Engineering an Antibody Fv Against a Protochlorophyllide Reductase Subunit B-like Domain

The target was a protein from Pseudomonadota containing a light-independent protochlorophyllide reductase subunit B-like C-terminal domain.

Target sequence: MPEKQLETAGAEAGDTATLDAPTDAPTWTPDAEQELKKIPFFVRGKVKRNTERFAQARGDREITVETLYDAKAHYSA

The binder was an antibody Fv, made of heavy-chain (HC) and light-chain (LC) variable domains.

Starting sequences: VH: EVKLQESGPGLVAPSQSLSITCTVSGFSHIYYVANWVRQPPGKGLEWLGMISSDGDTAYNSALKSRLSISKDNSKSQVFLKMNSLQTDDTARYYCARSLDPLLDEYVMYWGQGTSVTVSS VL: DIELTQSPASLAVSLGQRATISCRASKSVDHDGVDFLFWYQQKPGQPPKLLIYLASNRASGVPDRFWGSGSGTDFTLNIHPVEEEDAATYYCQHLGPSSITFGAGTKLEIK

Computed backbone of the complex, before any changes:
Amino acid sequence: MPEKQLETAGAEAGDTATLDAPTDAPTWTPDAEQELKKIPFFVRGKVKRNTERFAQARGDREITVETLYDAKAHYSA
Amino acid sequence: EVKLQESGPGLVAPSQSLSITCTVSGFSHIYYVANWVRQPPGKGLEWLGMISSDGDTAYNSALKSRLSISKDNSKSQVFLKMNSLQTDDTARYYCARSLDPLLDEYVMYWGQGTSVTVSS
Amino acid sequence: DIELTQSPASLAVSLGQRATISCRASKSVDHDGVDFLFWYQQKPGQPPKLLIYLASNRASGVPDRFWGSGSGTDFTLNIHPVEEEDAATYYCQHLGPSSITFGAGTKLEIK
Repeated sequence: MPEKQLETAGAEAGDTATLDAPTDAPTWTPDAEQELKKIPFFVRGKVKRNTERFAQARGDREITVETLYDAKAHYSA
Repeated sequence: EVKLQESGPGLVAPSQSLSITCTVSGFSHIYYVANWVRQPPGKGLEWLGMISSDGDTAYNSALKSRLSISKDNSKSQVFLKMNSLQTDDTARYYCARSLDPLLDEYVMYWGQGTSVTVSS
Repeated sequence: DIELTQSPASLAVSLGQRATISCRASKSVDHDGVDFLFWYQQKPGQPPKLLIYLASNRASGVPDRFWGSGSGTDFTLNIHPVEEEDAATYYCQHLGPSSITFGAGTKLEIK
């Protein structure tokens, strides 16, 4: 009974590499994600992209609530 | 202080087109949604459409075939165009702009509105 | 499409009493755990003024005698104590992913 053992046992064994986030994309803290959800859909994408661009330019690995404020201040100047 | 000012034609003949300009002065945020809303005399508010800071638009589905919303960020202006006007398009037309929706700092500004009468 | 039903269409309230205005949505206005429901005040000859955002937050400069409550589909605007300057029409508004909907309005008179 060759097929009745764990058919999928080894199928996804090497799949951990596909779970890596891009190394140049900063991660959002839970608090910052919560703030993002309060932003209307039409502008939420722009806030996200601008904040990520700002954080990358500074070399930040994390986006915090403070990062959101800093990015807004930067682009509003 | 942020101010919005609508400028439009006042009187328009039936079947003609309407063009209204909303000019924003004072402080301007990069994260905005600009809305057009109208109000017929003695009646409630009717949303016409919106444009985001990225230029994405959405329209009232009942009016979509007659509407176009655009912007010129260099002049801080938002434009409404509406075709094939009829007498029931008579209303006060407002621009309204949400500013700074970040961190519970919602601020909504409305212009004074501009009156448009559609009459022969 | 979300429809907003306001009730009552009009009400008359004595100075110092409570006014309660209802807004019922045909579908939940919740989006990602946030209720995108807003209240406006409009006095004759003036544009609307934002009172309440995201169901329960007072806009800047709005007195604390105004407050919003509710979630999902059922929302209220409360005014207590009612003052003469509160005579106006009040609108609820939903901000959706691709549209805005206004309620038909509730006219508040001071008797």

The site centred on a hydrophobic target loop, Ile39-Pro40-Phe41-Phe42-Val43. The surrounding helices carried positive charges at Lys37, Lys38, Arg44, Lys46, Arg49 and Lys72, along with the rings of Tyr69 and Tyr75. Binder residues are marked HC or LC and numbered sequentially along each chain, rather than by an antibody convention; unmarked residues belong to the target.

All structures and changes in binding were computed, and none was confirmed by measurement. Each design was made from, and compared with, the best so far, called the parent.

Design 1. Grafting HC Tyr32 to Trp and LC Pro97 to Trp onto the starting Fv loosened its predicted grip. HC Tyr32 had grazed Val43, and its replacement found no steady partner. LC Pro97 had brushed Phe41 and Phe42, whereas LC Trp97 packed on Pro40 and formed a backbone-to-backbone hydrogen bond with Phe41. The binder also sat differently, suggesting that the original arrangement could not accommodate the added bulk.

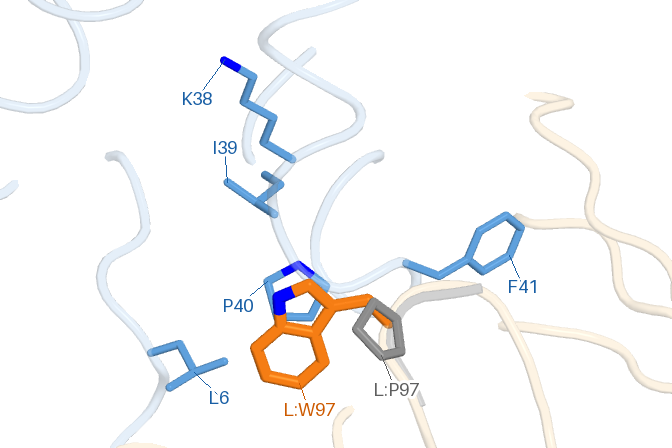
LC Pro97 to Trp near target Pro40 and Phe41, with the old binder laid onto the new pose, the old side chain gray, the new one orange and target residues blue. Only one of the repeated predictions is pictured each time, with dashes for its possible hydrogen bonds; the text follows the consensus of the predictions, so the two can differ.

Design 2. Consider HC Asp54 to Glu with LC Phe36 to Arg, a pair predicted to hurt binding. In the parent, HC Asp54 formed salt bridges with Lys46 and Arg49, and LC Phe36 lay against Lys38 and Ile39. The variant could not be placed reliably, so its contacts were unknown. An arginine beside Lys38 might have been repelled, but neither edit was tested alone.

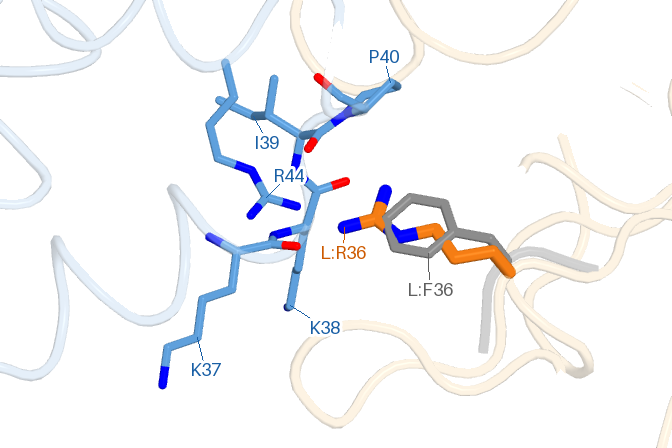
LC Phe36 to Arg near target Lys38, Ile39 and Arg44, with the variant laid onto the parent's pose.

Design 3. Given HC Tyr31 to Asn, the Fv was expected to bind less well. The tyrosine, in CDR-H1, had rested against Lys46, Val47 and Asn50, while asparagine only skimmed Lys46 and Tyr75. The small amide probably could not cover the helical surface as the ring had.

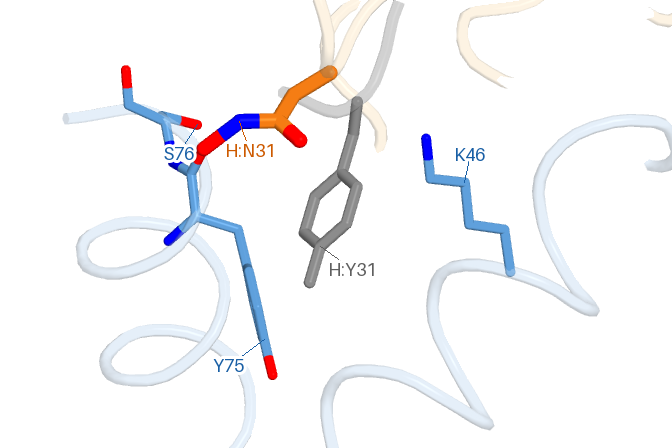
HC Tyr31 to Asn near target Lys46 and Tyr75, with the old binder laid onto the new pose.

Design 4. When HC Asp100 to Ser and HC Asp104 to His were introduced into CDR-H3, the modelled complex was tighter. HC Asp100 had formed a salt bridge with Lys72; the serine packed on Pro40 instead. HC Asp104 had lightly touched Glu35 and Lys38, and the histidine made no steady contact in this model. LC Phe36 also gained packing on Phe41. Removing charges near the hydrophobic loop may have helped, although credit could not be divided between the edits. This design became the parent.

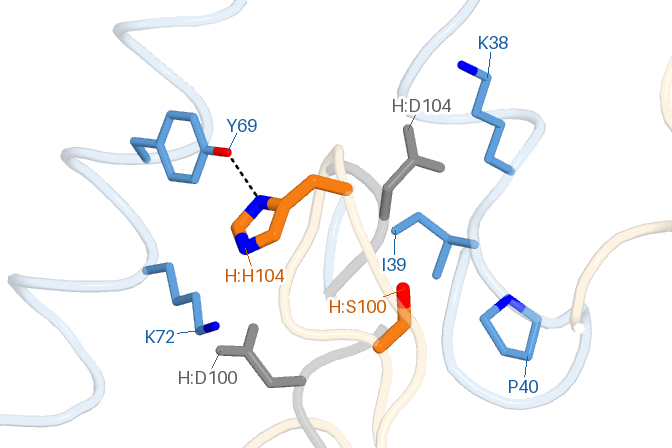
HC Asp100 to Ser and HC Asp104 to His near target Lys38, Pro40, Tyr69 and Lys72.

Design 5. The variant with HC Ser100 to Leu and LC Gly96 to Phe was predicted to bind worse than its parent. The leucine kept the Pro40 contact, reached Ile39 and hydrogen-bonded to Lys72 through its own backbone. LC Phe96, like the glycine, hardly met Phe41 and Phe42. LC Val34 gained Lys38, but LC Phe36 lost Phe41. The larger side chains may have disturbed the fit around the loop.

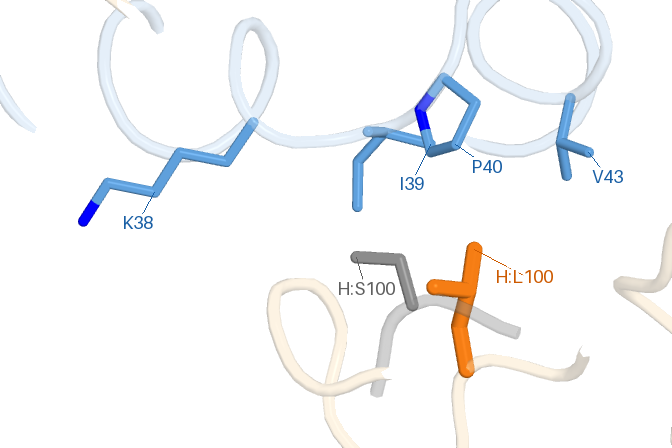
HC Ser100 to Leu near target Ile39, Pro40 and Val43.

Design 6. Placing HC Tyr31 to Asp on the parent greatly loosened the predicted grip. The tyrosine had packed on Lys46, Val47 and Lys72 and hydrogen-bonded to Asn50. Aspartate kept only Lys46, with which it formed a salt bridge. Together with design 3, this suggested that the position needed the ring's broad surface, and that a complementary charge was a poor substitute.

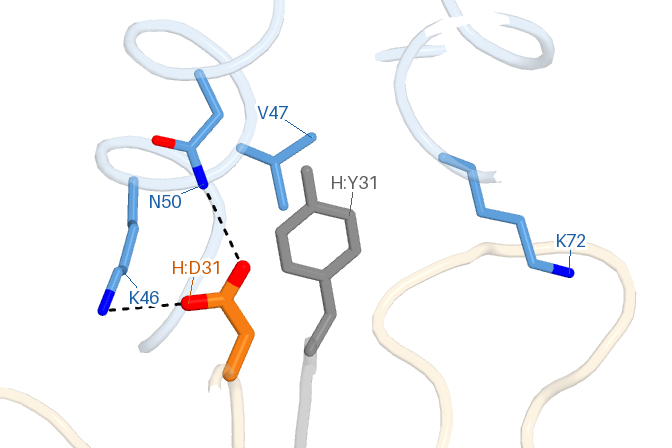
HC Tyr31 to Asp near target Lys46, Val47, Asn50 and Lys72.

Design 7. Take HC His29 to Asp, which was computed to help binding. The histidine had only grazed Lys72, whereas aspartate formed a salt bridge with it, and HC Pro101 gained packing on Pro40. Lys72 thus had an acidic partner again, now from CDR-H1. The charge probably paid here because it displaced no substantial packing. This design became the parent.

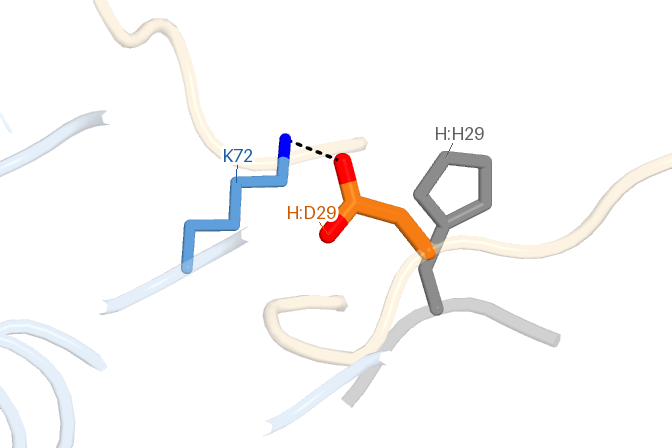
HC His29 to Asp beside target Lys72.

Design 8. With HC Ile30 to Ser and LC Phe36 to Tyr, the Fv was expected to bind far worse. The isoleucine had covered Lys72, Tyr75 and Ser76; serine offered only a hydrogen bond to the Tyr75 backbone. LC Tyr36 kept Phe41 and hydrogen-bonded to Arg44 and the backbones of Lys37 and Ile39, but gave up packing on Lys38. HC Pro101 also lost Pro40. The new polar contacts apparently did not repay the lost packing.

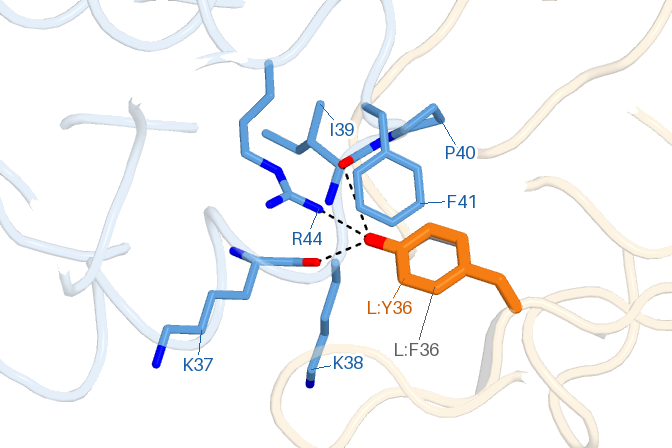
LC Phe36 to Tyr near target Lys37, Ile39, Phe41 and Arg44, with the old binder laid onto the new pose.

Design 9. Introducing HC Ser98 to Leu and LC Asp35 to Asn tightened the predicted complex. Neither original residue had a steady target contact; HC Leu98 just reached Pro40, and LC Asn35 still had none. Elsewhere, HC Ser100 took up packing on Pro40 as HC Pro101 lost it, LC Ile100 gained Phe42, and HC Asp54 lost its salt bridge to Lys46. The benefit was probably indirect, through the shaping of the binder's loops, and could not be assigned to either edit. This design became the parent.

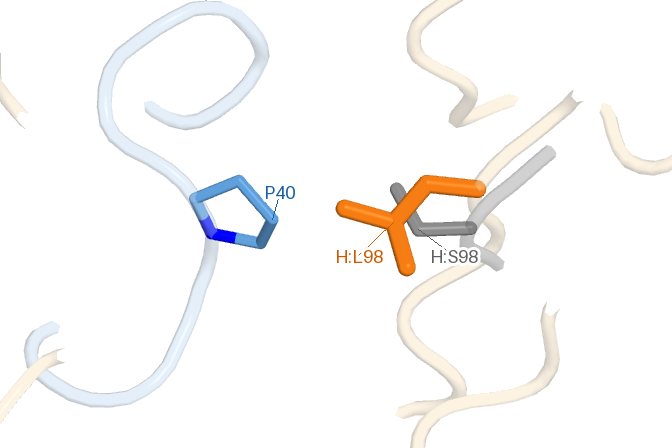
HC Ser98 to Leu near target Pro40.

Design 10. Set against the parent, the variant with HC Asp54 to Glu and LC His31 to Asp had weaker computed binding. Glutamate reproduced the aspartate's packing on Lys46 and salt bridge to Arg49. LC His31 had packed on Phe41, but its replacement merely brushed Arg44. Although LC Asp32 gained a salt bridge to Lys37, LC Phe36 lost Phe41 and LC Ile100 lost Phe42. The contacts pointed to poorer coverage of the target's phenylalanines.

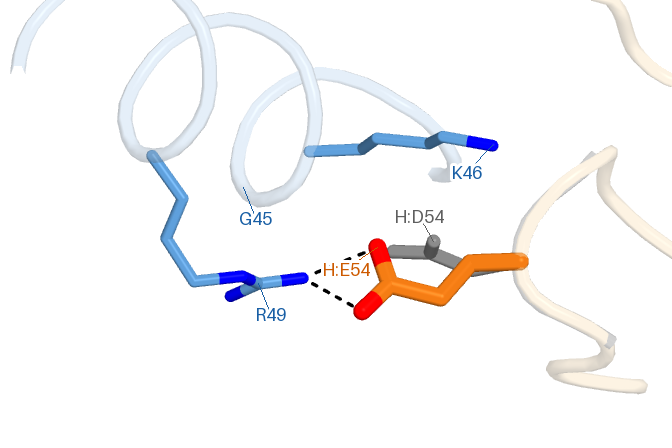
HC Asp54 to Glu near target Lys46 and Arg49.

Design 11. Adding HC Leu102 to Pro and HC Tyr106 to Arg loosened the modelled grip. The leucine had nestled among Ile39, Leu68, Tyr69 and Lys72, with its backbone hydrogen-bonded to Tyr69. Proline, shorter and lacking a backbone NH, kept only the packing on Tyr69. The tyrosine had packed on Pro40 and hydrogen-bonded to the Lys38 backbone, whereas arginine held no steady contact. New polar contacts formed at Lys46, but HC Ser100 left Pro40 and LC Ile100 left Phe42.

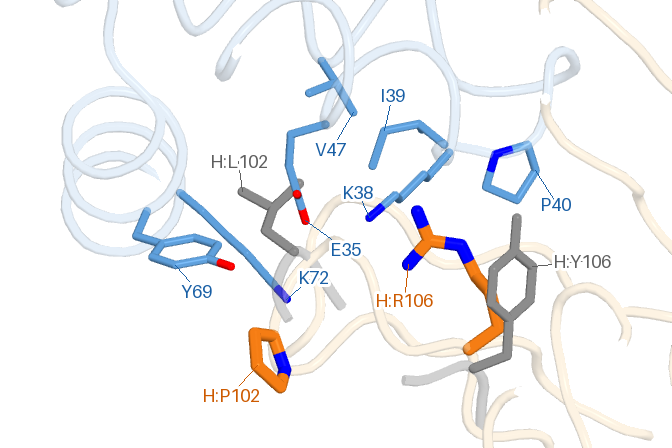
HC Leu102 to Pro and HC Tyr106 to Arg near target Lys38, Ile39, Pro40, Tyr69 and Lys72.

Design 12. Now consider HC Tyr106 to Arg alone, which was predicted to hurt binding. The contacts with Pro40 and the Lys38 backbone again vanished, as did LC Ile100 packing on Phe42. HC Ile30, HC Ser53 and HC Asp54 gained polar contacts with Lys46, apparently without compensating. This edit was therefore unfavorable even with HC Leu102 intact.

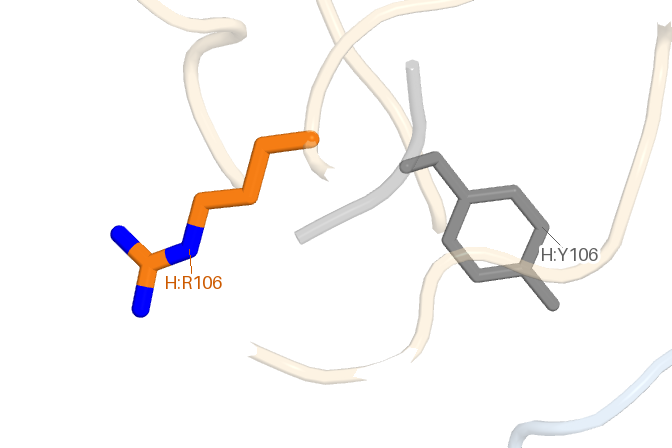
HC Tyr106 to Arg, with the old binder laid onto the new pose and no target residue near enough to be drawn.

Design 13. Given only LC His31 to Asp, the Fv was expected to bind worse. The aspartate traded the histidine's packing on Phe41 for a salt bridge to Arg44. LC Asp32 paired with Lys37 and LC Phe36 reached Ile39, but LC Ile100 lost Phe42. This edit could by itself account for the direction of design 10. Exposed salt bridges compete with water, and here they seemed worth less than ring packing.

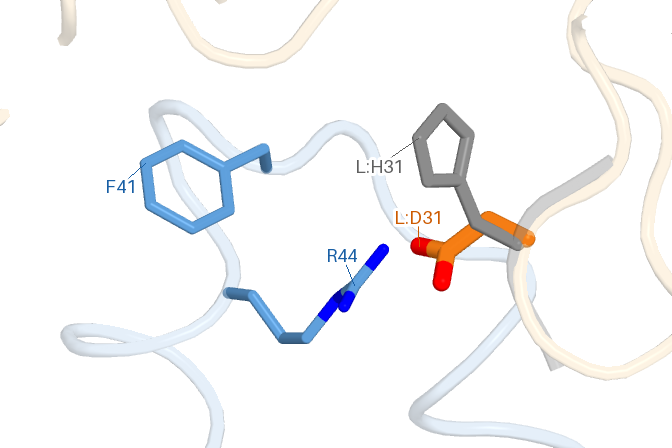
LC His31 to Asp near target Phe41 and Arg44.

Design 14. When HC Tyr106 to Lys was introduced, the computed complex was weaker. Like arginine, lysine kept neither Pro40 nor the Lys38 backbone. HC Leu99 replaced HC Ser100 on Pro40, HC Ala58 lost Phe42, and HC Asp54 switched its salt bridge from Arg49 to Lys46, which HC Ser53 also reached. A flexible cation was probably ill suited to replace a ring facing a proline and a lysine.

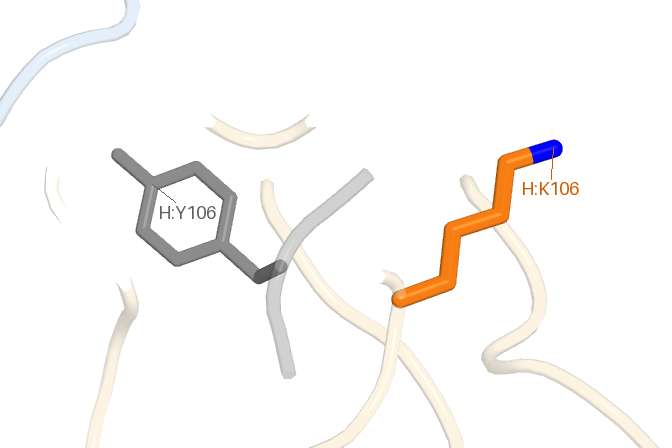
HC Tyr106 to Lys, with the old binder laid onto the new pose and no target residue within drawing range.

Design 15. The variant carrying HC Ala58 to Gly and LC Pro97 to Gly was predicted to bind worse than the parent. The alanine's contact with Phe42 disappeared, and the proline's packing on Phe41 dwindled to light touches on Phe41 and Phe42. LC Ile100 also lost Phe42, although HC His104 gained Tyr69 and HC Asp54 regained its Lys46 salt bridge. The glycines presumably left too little surface against the target's rings.

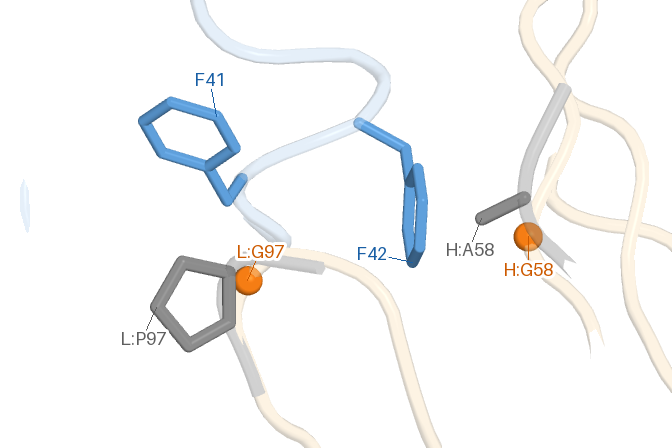
LC Pro97 to Gly and HC Ala58 to Gly near target Phe41 and Phe42.

Design 16. Grafting LC Leu95 to Glu onto the parent left the predicted grip about the same. The leucine had packed on Pro40. Glutamate kept that contact, added Phe41 and hydrogen-bonded to the Phe41 backbone. Those gains may have been offset by the cost of partly burying a charge. The edit was not carried forward.

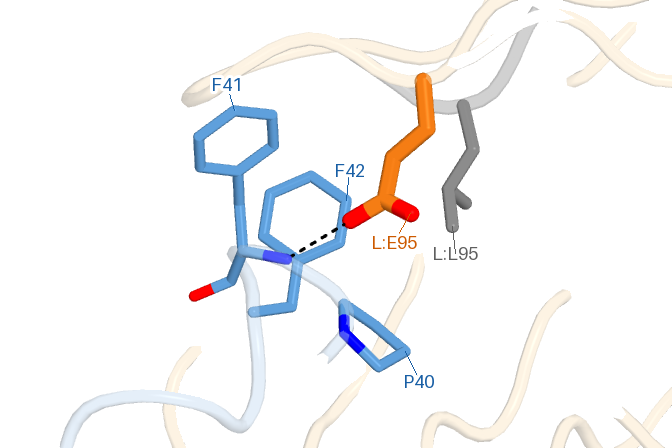
LC Leu95 to Glu near target Pro40, Phe41 and Phe42.

Design 17. Take LC Phe36 to Asn with LC Ser98 to Gly, a pair computed to hurt binding greatly. The phenylalanine had lain against Lys38 and Phe41, and the serine had grazed Phe42; neither replacement made steady contact. LC His31 also lost Phe41, and LC Leu95 lost Pro40. Removing the ring seemed the likelier cause of this wider loosening, although it was not tested alone.

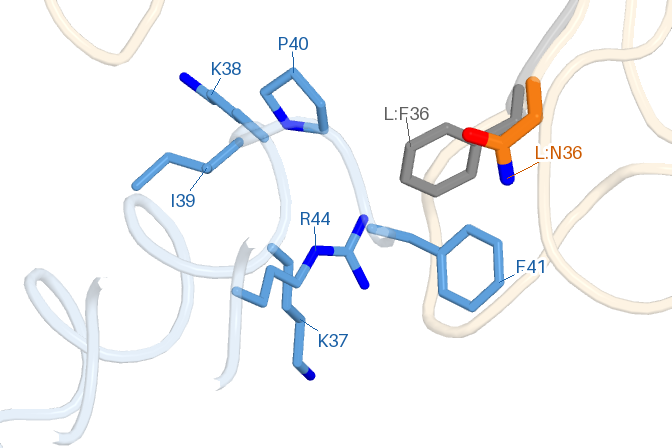
LC Phe36 to Asn near target Lys38, Pro40 and Phe41.

Design 18. With HC Ile30 to Leu and LC Gly96 to Leu, the Fv was expected to bind far worse. HC Leu30 kept Tyr75 but lost Lys72, and LC Leu96 only brushed Phe41, where the glycine had brushed Phe42 as well. HC Ser100 and LC Leu95 both lost Pro40, and LC Phe36 lost Lys38. As in design 5, a side chain at LC position 96 may have distorted CDR-L3, but the edits were not separated.

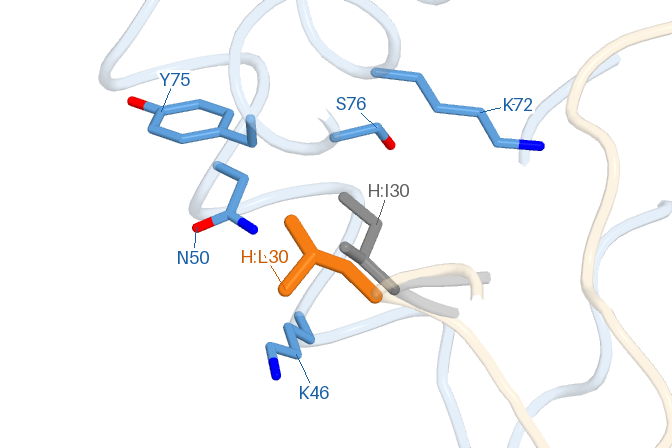
HC Ile30 to Leu near target Lys72, Tyr75 and Ser76.

The best overall was design 9, which carried HC His29 to Asp, HC Ser98 to Leu, HC Asp100 to Ser, HC Asp104 to His and LC Asp35 to Asn. It was predicted to bind far better than the starting Fv, with moderate confidence in the modelled interface. In this final model, HC His104 packed against and hydrogen-bonded to Glu35 and Lys38.

Final sequences: VH: EVKLQESGPGLVAPSQSLSITCTVSGFSDIYYVANWVRQPPGKGLEWLGMISSDGDTAYNSALKSRLSISKDNSKSQVFLKMNSLQTDDTARYYCARLLSPLLHEYVMYWGQGTSVTVSS VL: DIELTQSPASLAVSLGQRATISCRASKSVDHDGVNFLFWYQQKPGQPPKLLIYLASNRASGVPDRFWGSGSGTDFTLNIHPVEEEDAATYYCQHLGPSSITFGAGTKLEIK

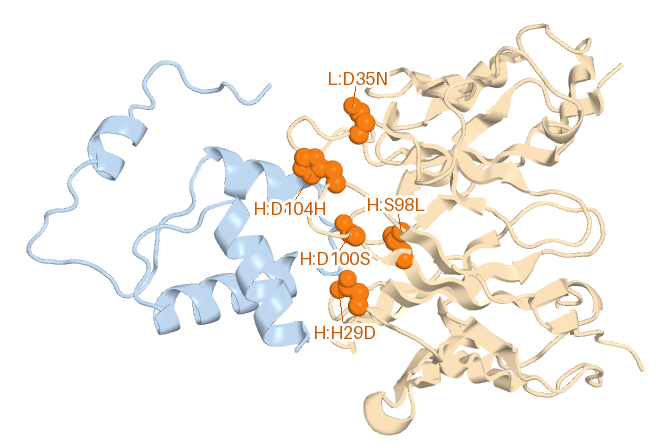
The whole final complex, with the target pale blue, the binder pale orange and side chains that differ from the start as orange spheres.

The predictions favored a binder that closely enclosed the target's hydrophobic loop. Pro40 was held by the ring of HC Tyr106, with HC Ser100 and LC Leu95 alongside. Phe41 was met by the rings of LC His31, LC Phe36 and LC Pro97, and Phe42 by small or aliphatic side chains, including HC Ala58 and LC Ile100. On the helices, the favored arrangement had aromatic HC Tyr31 across Lys46, Val47 and Asn50, branched HC Ile30 against Lys72 and Tyr75, and hydrophobic HC Leu102 among Ile39, Leu68 and Tyr69. Acidic residues suited the rim, where HC Asp29 paired with Lys72 and HC Asp54 with Arg49.

The clearest things to avoid, judging from single edits, were small polar residues at HC position 31, cations at HC position 106 and aspartate at LC position 31. Paired edits also cautioned against replacing LC Phe36 or HC Ile30, enlarging LC Gly96, or trimming the side chains around Phe41 and Phe42. Despite the site's many positive charges, the predictions favored a new salt bridge only where it cost no ring packing.